An antibody Fv against an archaeal cofactor biosynthesis protein

The starting design was an antibody Fv, set against helical surface and adjoining loops of an archaeal dinitrogenase iron-molybdenum cofactor biosynthesis domain-containing protein.

Target: MIKMKIAVPTRGNRGLRDRVADTFSRAPYFTLVTVENGGITDKKVIQNKASEMNQGAGPMAARTLMDNGVDVLLSGEIGPGATSILEAFRIRIGNASKDEKVRDAVEKYLAQL

Starting design: VH: QVQLVQSGAEVKKPGASVKVSCKASGYTFTDYLYHWVRQAPGQGLEWVGWILALVDTTFYAQKFRGRVTMTRDTSISTAYMELSRLRSDDTAVYYCARSRPGPDTYYFAYWGRGTLVTVSS VL: QAVLTQPPSVSGAPGQRVTISCTGSSSNIGAGNDVHWYQQLPGTAPKLLIYGNNNRPSGVPDRFSGSKSGTSASLAITGLQAEDEADYYCQSGTTSRADTVFGGGTQLTVL

Structure prediction before any mutation:
Amino acid sequence: MIKMKIAVPTRGNRGLRDRVADTFSRAPYFTLVTVENGGITDKKVIQNKASEMNQGAGPMAARTLMDNGVDVLLSGEIGPGATSILEAFRIRIGNASKDEKVRDAVEKYLAQL
Amino acid sequence: QVQLVQSGAEVKKPGASVKVSCKASGYTFTDYLYHWVRQAPGQGLEWVGWILALVDTTFYAQKFRGRVTMTRDTSISTAYMELSRLRSDDTAVYYCARSRPGPDTYYFAYWGRGTLVTVSS
Amino acid sequence: QAVLTQPPSVSGAPGQRVTISCTGSSSNIGAGNDVHWYQQLPGTAPKLLIYGNNNRPSGVPDRFSGSKSGTSASLAITGLQAEDEADYYCQSGTTSRADTVFGGGTQLTVL
């Protein structure tokens, strides 16, 4: 049984229908998508408290993903500091275009595996 | 030459704190994680945690959370580990070691020589 | 209390083959985490011997080899020599994402 949890930074709380946010660290939400055996089986939307920080948003956002058991982040551009932290937390980084639907980004990622 | 040079031996009383340093040279300090690993006399290796030098993000083994603080000073390429509320079973050699941050790279090709911390009354 | 279990000691005669086991679980080695091995001579820092299950760093003789299967790993030493007398540690990550752990260590005696 292959199970993974994929995070997508999102503009709102609409789950799989929501859109990829412009930024990783300061996105207002992360949509967490559970995938089992190649299919989506669950989703959970969490607020990203890092979005409100003047400094340290990258480290806080990365730690939030680590604490939620995230295996993969699908996002646009990520700074080198945040990238290093995500890698230190053993989170894989894949691409998603801003404003893309969450479901589409996840299904595209899965098709490339 | 990659080198990790650690501070000298320390003798402390129970309840005190100790701060050990690890000065890096011969490479770009901020590209790496700095891990701390301790070894009590006659015992095995025990991983304490790491600090990411580029930003001061840390991760500590659960046993040490609340007592350990890891910091770094990028201007002098030095990582630090501070252990508070010392007790006699904290007597150990404390090693620093580096790794790259990636998931397949948590192995330590370069180690400091170790710093003996003795906790006794 | 080690998450990775090693025999406390092993021994062999010069020229012989010995193996050192590192037994984990589905939460570490069995989760796909790599295993690394270290040699520690008395009074010195550990030295990296094997990384990524079976890779030797430059300067490590090819009589040292590593393997991983299921939830366990093994270090093999062939052509055993007196200077191989040392402590040996395995290391792997866990499902905690950001940690690593060492095995309890194995004292190798060359007879």

Numbering ran sequentially along each chain. Heavy CDR2 covered the target helix from Ser84 to Phe89, while both CDR3 loops met target Arg90 just beyond it. Light Arg97 formed a salt bridge with target Asp71. All structures were modelled, and their effects on binding were calculated rather than measured.

1. The first change put aspartate in place of light Gly32, a CDR1 residue with no consistent target contact. It was predicted to be very damaging and was dropped. The variant could not be placed reliably on the target, leaving the cause unclear.

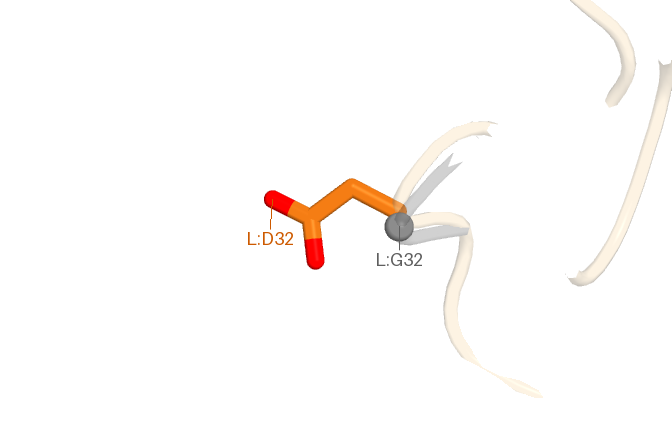
Aspartate (orange) in place of light Gly32 (gray), overlaid on the parent pose, with no target residue (blue in other close-ups) near enough to draw. The close-ups each come from a single predicted structure, whose polar contacts are dashed; the text goes by what most predictions agree on, which may be fewer bonds.

2. Next came glutamine in place of light Gly93, which grazed target Arg90 from CDR3. The calculation strongly disfavored it, and the parent sequence stood. No dependable arrangement emerged; perhaps this position lacked room for a long side chain.

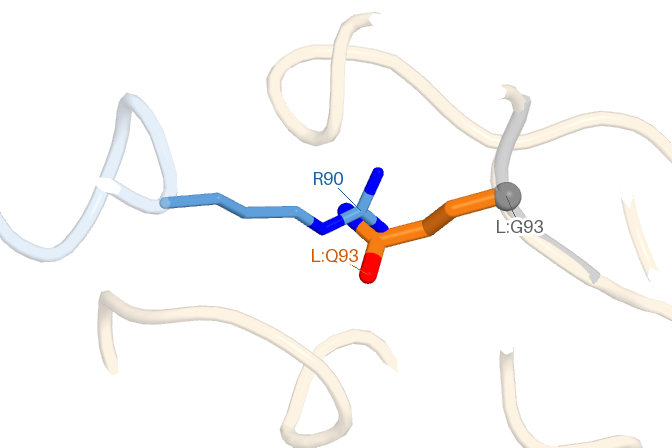
Glutamine in place of light Gly93, overlaid on the parent pose beside target Arg90.

3. This step put leucine in place of heavy Pro103 and alanine in place of light Asp99. The proline had rested against target Arg90, and the aspartate's backbone had hydrogen-bonded to it. The pair was predicted to weaken binding and was discarded. Without a trustworthy structure or separate tests, neither change could be singled out.

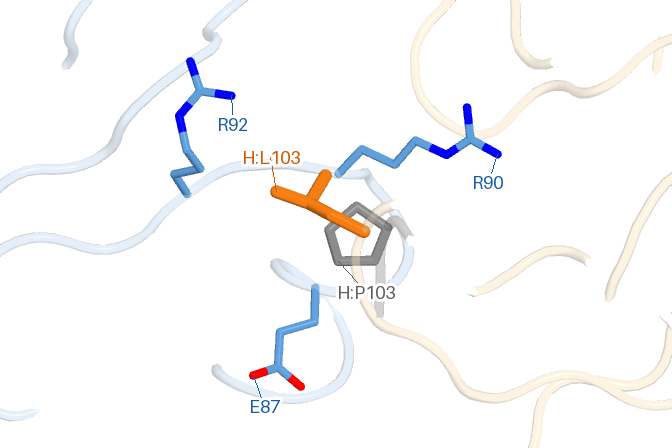
Leucine in place of heavy Pro103, with target Glu87, Arg90 and Arg92.

4. Aspartate went in place of heavy Gly102, a CDR3 residue just brushing target Glu87. This variant was expected to be a much weaker binder and was set aside. Its placement was uncertain, but two neighboring acids may have repelled each other.

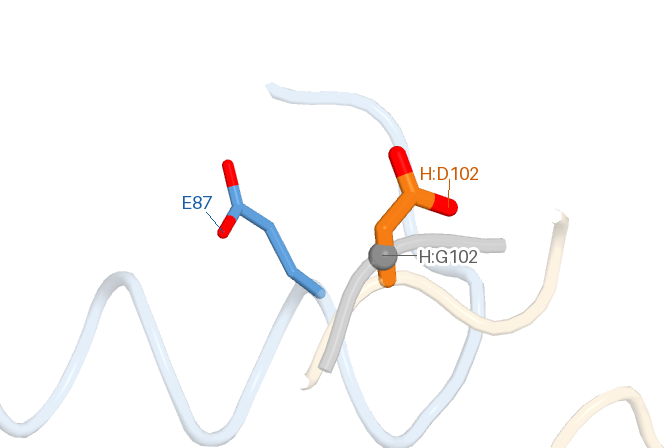
Aspartate in place of heavy Gly102, overlaid on the parent pose beside target Glu87.

5. Heavy CDR2 received histidine in place of Leu54 and phenylalanine in place of Thr57. The leucine had skimmed target Pro80, Gly81 and Ser84, while the threonine lay against target Ile85. The variant was predicted to bind more tightly and became the parent sequence. The histidine met target Pro80 and hydrogen-bonded to Ser84, and the phenylalanine spanned target Pro59, Ile85 and Phe89. Elsewhere, heavy Asp104 gained a salt bridge to target Arg92, though heavy Thr58 lost its backbone bond to target Arg63. Fuller coverage of a hydrophobic patch and the new polar bonds plausibly helped, but the two changes were never separated.

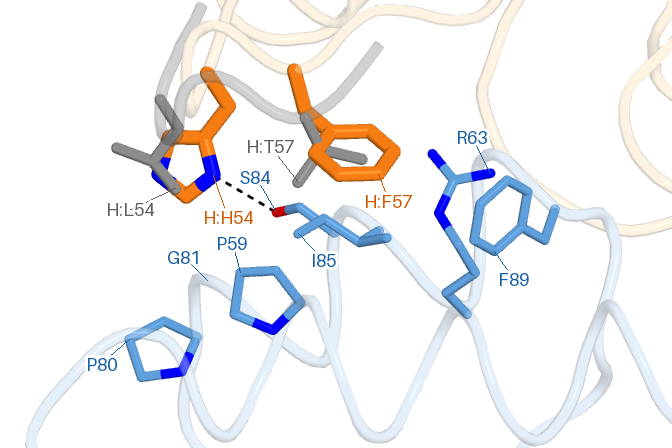
Histidine in place of heavy Leu54 and phenylalanine in place of heavy Thr57, with target Pro59, Pro80, Ser84, Ile85 and Phe89.

6. Glycine was tried in place of heavy Pro103, which now leaned on target Arg92. It was predicted to be tolerated, without gain, and was not kept. The glycine only grazed target Arg90. Heavy Asp104 traded its salt bridge for a backbone hydrogen bond to that arginine, and light Asp99 lost its own. The contacts with target Arg92 therefore seemed dispensable.

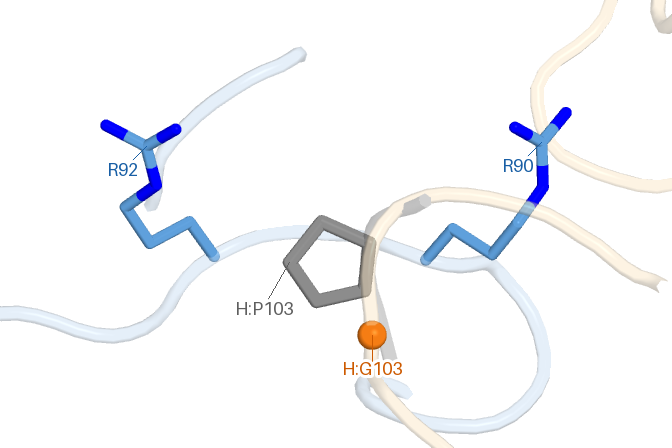
Glycine in place of heavy Pro103, with target Arg90 and Arg92.

7. Then came arginine in place of heavy Leu52, which sat against target Ser84, Ile85 and Ala88. This was predicted to weaken binding greatly, so leucine stayed. No convincing complex resulted, probably because a long, charged side chain suited this largely nonpolar helix face poorly.

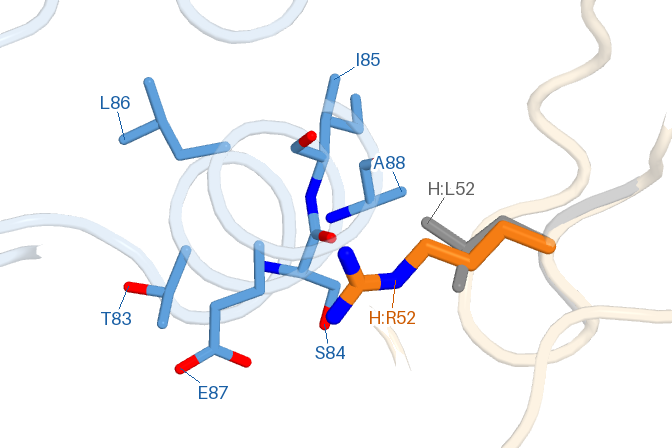
Arginine in place of heavy Leu52, overlaid on the parent pose along target Thr83 through Ala88.

8. This step combined aspartate in place of heavy Phe57, glutamate in place of light Gly93 and asparagine in place of light Arg97. The phenylalanine had covered the hydrophobic patch, the glycine had brushed target Arg90, and the arginine had bonded to target Asp71 and Arg90. The set was heavily disfavored by the calculation and abandoned. Its contacts could not be resolved, though lost hydrophobic cover, crowding or the missing salt bridge could each have contributed.

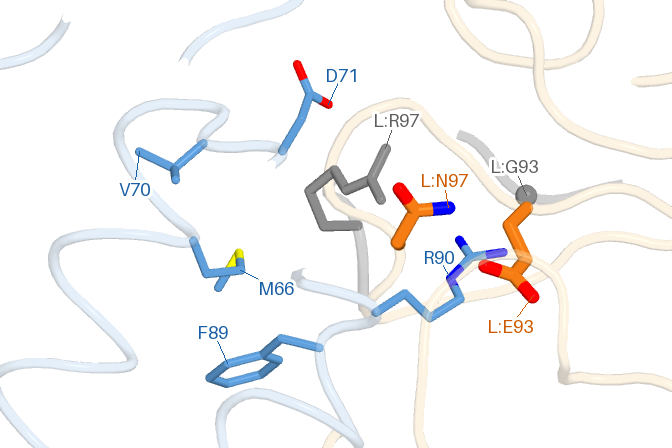
Asparagine in place of light Arg97 and glutamate in place of light Gly93, overlaid on the parent pose near target Met66, Asp71 and Arg90.

9. Aspartate returned in place of heavy Gly102, with histidine in place of heavy Tyr106 and serine in place of light Thr100. The glycine had shared a backbone hydrogen bond with target Glu87. The tyrosine had touched target Arg90 and bonded to the backbone of Ala88, while the threonine had no regular partner. The variant was predicted to bind more weakly and was not retained. The aspartate pressed against target Glu87, again suggesting repulsion, and neither the histidine nor the serine held a contact.

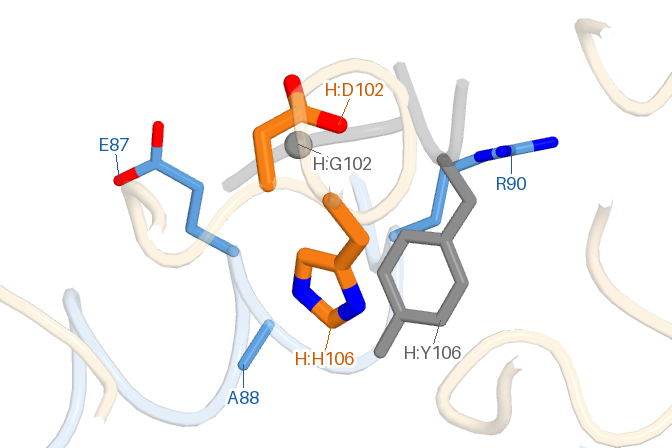
Aspartate in place of heavy Gly102 and histidine in place of heavy Tyr106, with target Glu87, Ala88 and Arg90.

10. Methionine went in place of light Ala98, which nestled against target Met66 and Phe89. The change was predicted to be severely damaging, and alanine remained. The modelling settled on no clear arrangement; the space may have been too tight for a larger side chain, even a hydrophobic one.

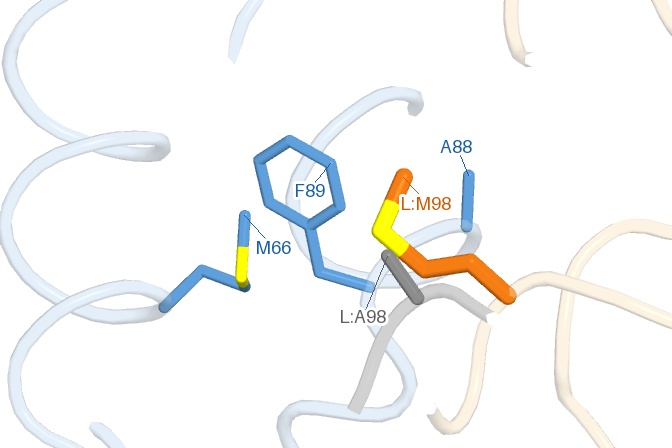
Methionine in place of light Ala98, with target Met66, Ala88 and Phe89.

11. Serine in place of light Thr100, which made no lasting target contact, was now tried alone. The calculation favored it, and it entered the parent sequence. Serine made no lasting contact either, and heavy Tyr106 lost its hydrogen bond to target Ala88, so the contacts did not explain the gain. The result did point toward the heavy changes as the trouble in step 9.

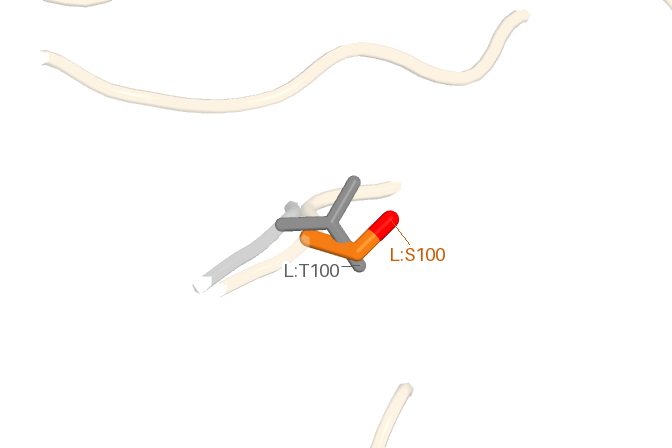
Serine in place of light Thr100, with no target residue close enough to draw.

12. The next change put tryptophan in place of heavy Tyr106, which lay against target Arg90. The variant was expected to be a far weaker binder and was dropped. Tryptophan touched target Ala88 and Arg90, but heavy His54 and Val55 lost packing against target Pro80, Gly81 and Ser84. The larger ring may have shifted the antibody at the expense of CDR2.

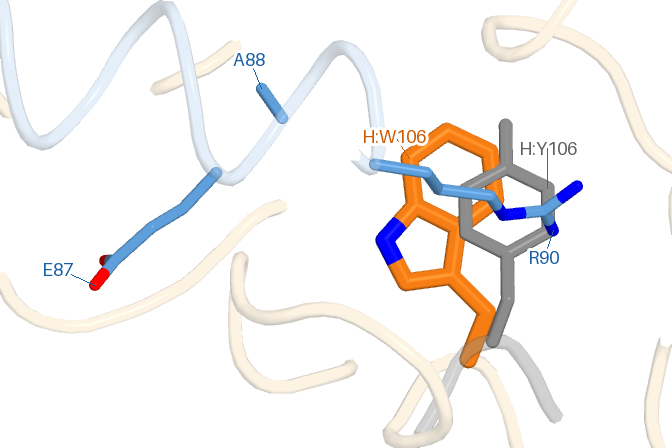
Tryptophan in place of heavy Tyr106, with target Glu87, Ala88 and Arg90.

13. Isoleucine went in place of heavy Leu52, on the target helix, and histidine in place of heavy Tyr106, beside target Arg90. Predicted binding was essentially unchanged, and the parent sequence stood. Isoleucine preserved the contacts with target Ser84, Ile85 and Ala88, while histidine hydrogen-bonded to target Arg90 and the Ala88 backbone. Lost contacts with target Pro80 and Glu87 may have offset those bonds.

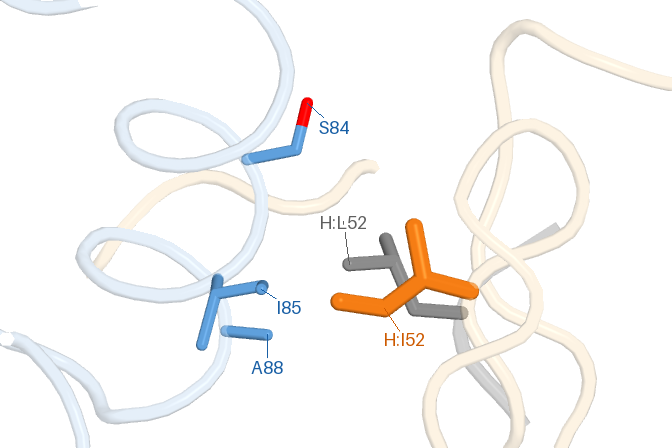
Isoleucine in place of heavy Leu52, with target Ser84, Ile85 and Ala88.

14. This step put arginine in place of heavy Asp104, histidine in place of heavy Tyr106 and aspartate in place of light Gly32. The old aspartate had paired with target Arg92, the tyrosine had touched target Arg90, and the glycine had no regular partner. The combination was predicted to weaken binding and was discarded. Light Asp32 formed a salt bridge with target Arg92 and the histidine bonded to target Arg90, but heavy His54 lost packing. Heavy Arg104 also brought positive charge close to target Arg92, a plausible cost.

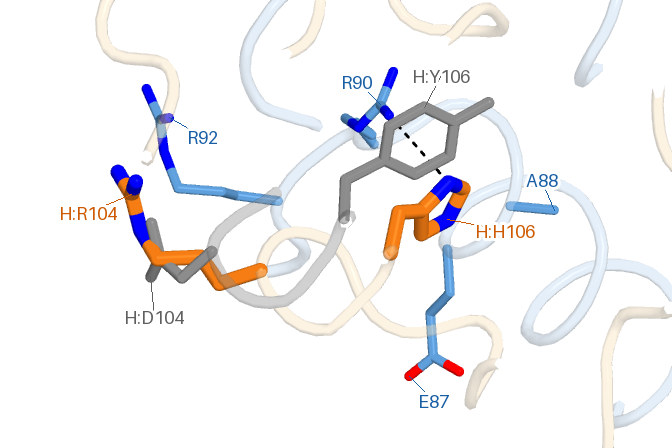
Arginine in place of heavy Asp104 and histidine in place of heavy Tyr106, with target Ala88, Arg90 and Arg92.

15. Lysine went in place of heavy Pro101, phenylalanine in place of heavy Asp104 and tyrosine in place of light Asp99. The old residues had, respectively, touched target Glu87, paired with target Arg92 and made a backbone hydrogen bond to target Arg90. Together the changes were predicted to be advantageous, and all joined the parent sequence. Lysine formed a salt bridge with target Glu87 and a hydrogen bond to Ser84. Heavy Thr105 and the backbones of heavy Pro103 and Phe104 bonded to target Arg90, while the tyrosine found no steady partner. Matching the target's acid with a base probably helped, although no change was tested alone.

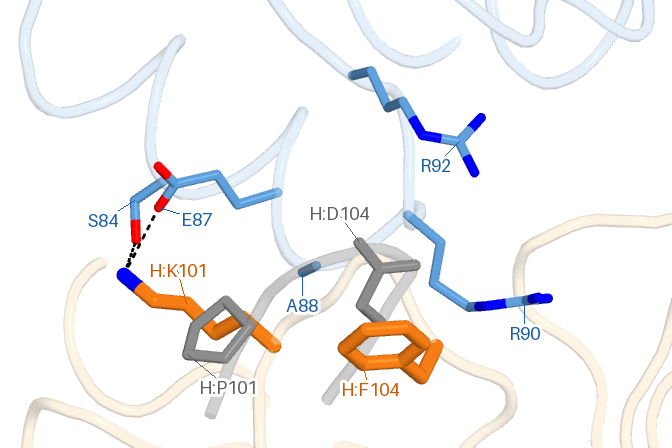
Lysine in place of heavy Pro101 and phenylalanine in place of heavy Asp104, with target Ser84, Glu87, Arg90 and Arg92.

16. Asparagine was tried in place of heavy Thr105, with tryptophan in place of light Arg97. Both old residues had hydrogen-bonded to target Arg90, and the arginine had also paired with target Asp71. The variant was predicted to bind much more weakly and was not kept. It could not be positioned with confidence. As in step 8, losing the salt bridge was a possible but unproven cause.

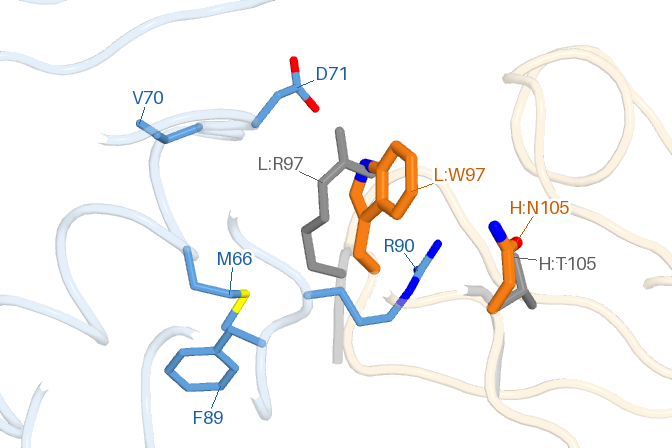
Asparagine in place of heavy Thr105 and tryptophan in place of light Arg97, overlaid on the parent pose near target Asp71, Phe89 and Arg90.

The best design came from step 15: VH: QVQLVQSGAEVKKPGASVKVSCKASGYTFTDYLYHWVRQAPGQGLEWVGWILAHVDFTFYAQKFRGRVTMTRDTSISTAYMELSRLRSDDTAVYYCARSRKGPFTYYFAYWGRGTLVTVSS VL: QAVLTQPPSVSGAPGQRVTISCTGSSSNIGAGNDVHWYQQLPGTAPKLLIYGNNNRPSGVPDRFSGSKSGTSASLAITGLQAEDEADYYCQSGTTSRAYSVFGGGTQLTVL

It carried heavy His54, Phe57, Lys101 and Phe104, with light Tyr99 and Ser100. It was expected to be a much stronger binder than the starting design, and its interface was modelled with moderate confidence.

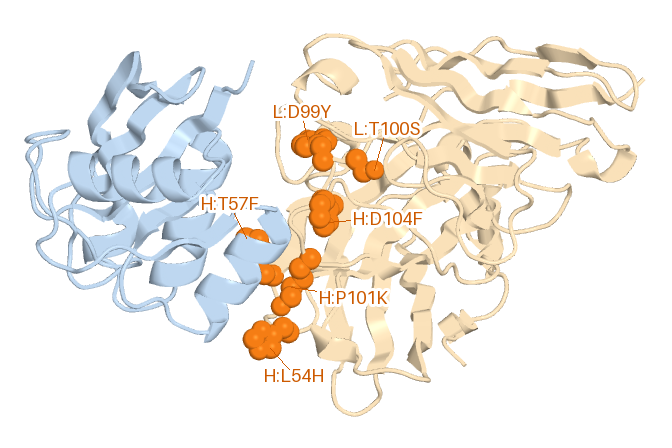
The final complex, with the target pale blue, the antibody pale orange and side chains that differ from the start as orange spheres.

So what did this target want? The predictions favored hydrophobic cover over target Pro59, Ile85, Ala88 and Phe89, supplied by aromatic heavy Trp50 and Phe57, leucine or isoleucine at heavy 52, and small light Ala98. Around that patch, the favored designs had polar partners: heavy His54 for target Ser84, heavy Lys101 for target Glu87, and light Arg97 for target Asp71. Both CDR3 loops hydrogen-bonded to target Arg90. Several of these preferences rested on combined changes, and the predicted benefit of light Ser100 remained unexplained.

The calculation disfavored acid at heavy 102 or light 32, arginine at heavy 52, and extra bulk at light 93, light 98 or heavy 106. It also went against combinations that removed light Arg97 or set an arginine beside target Arg92.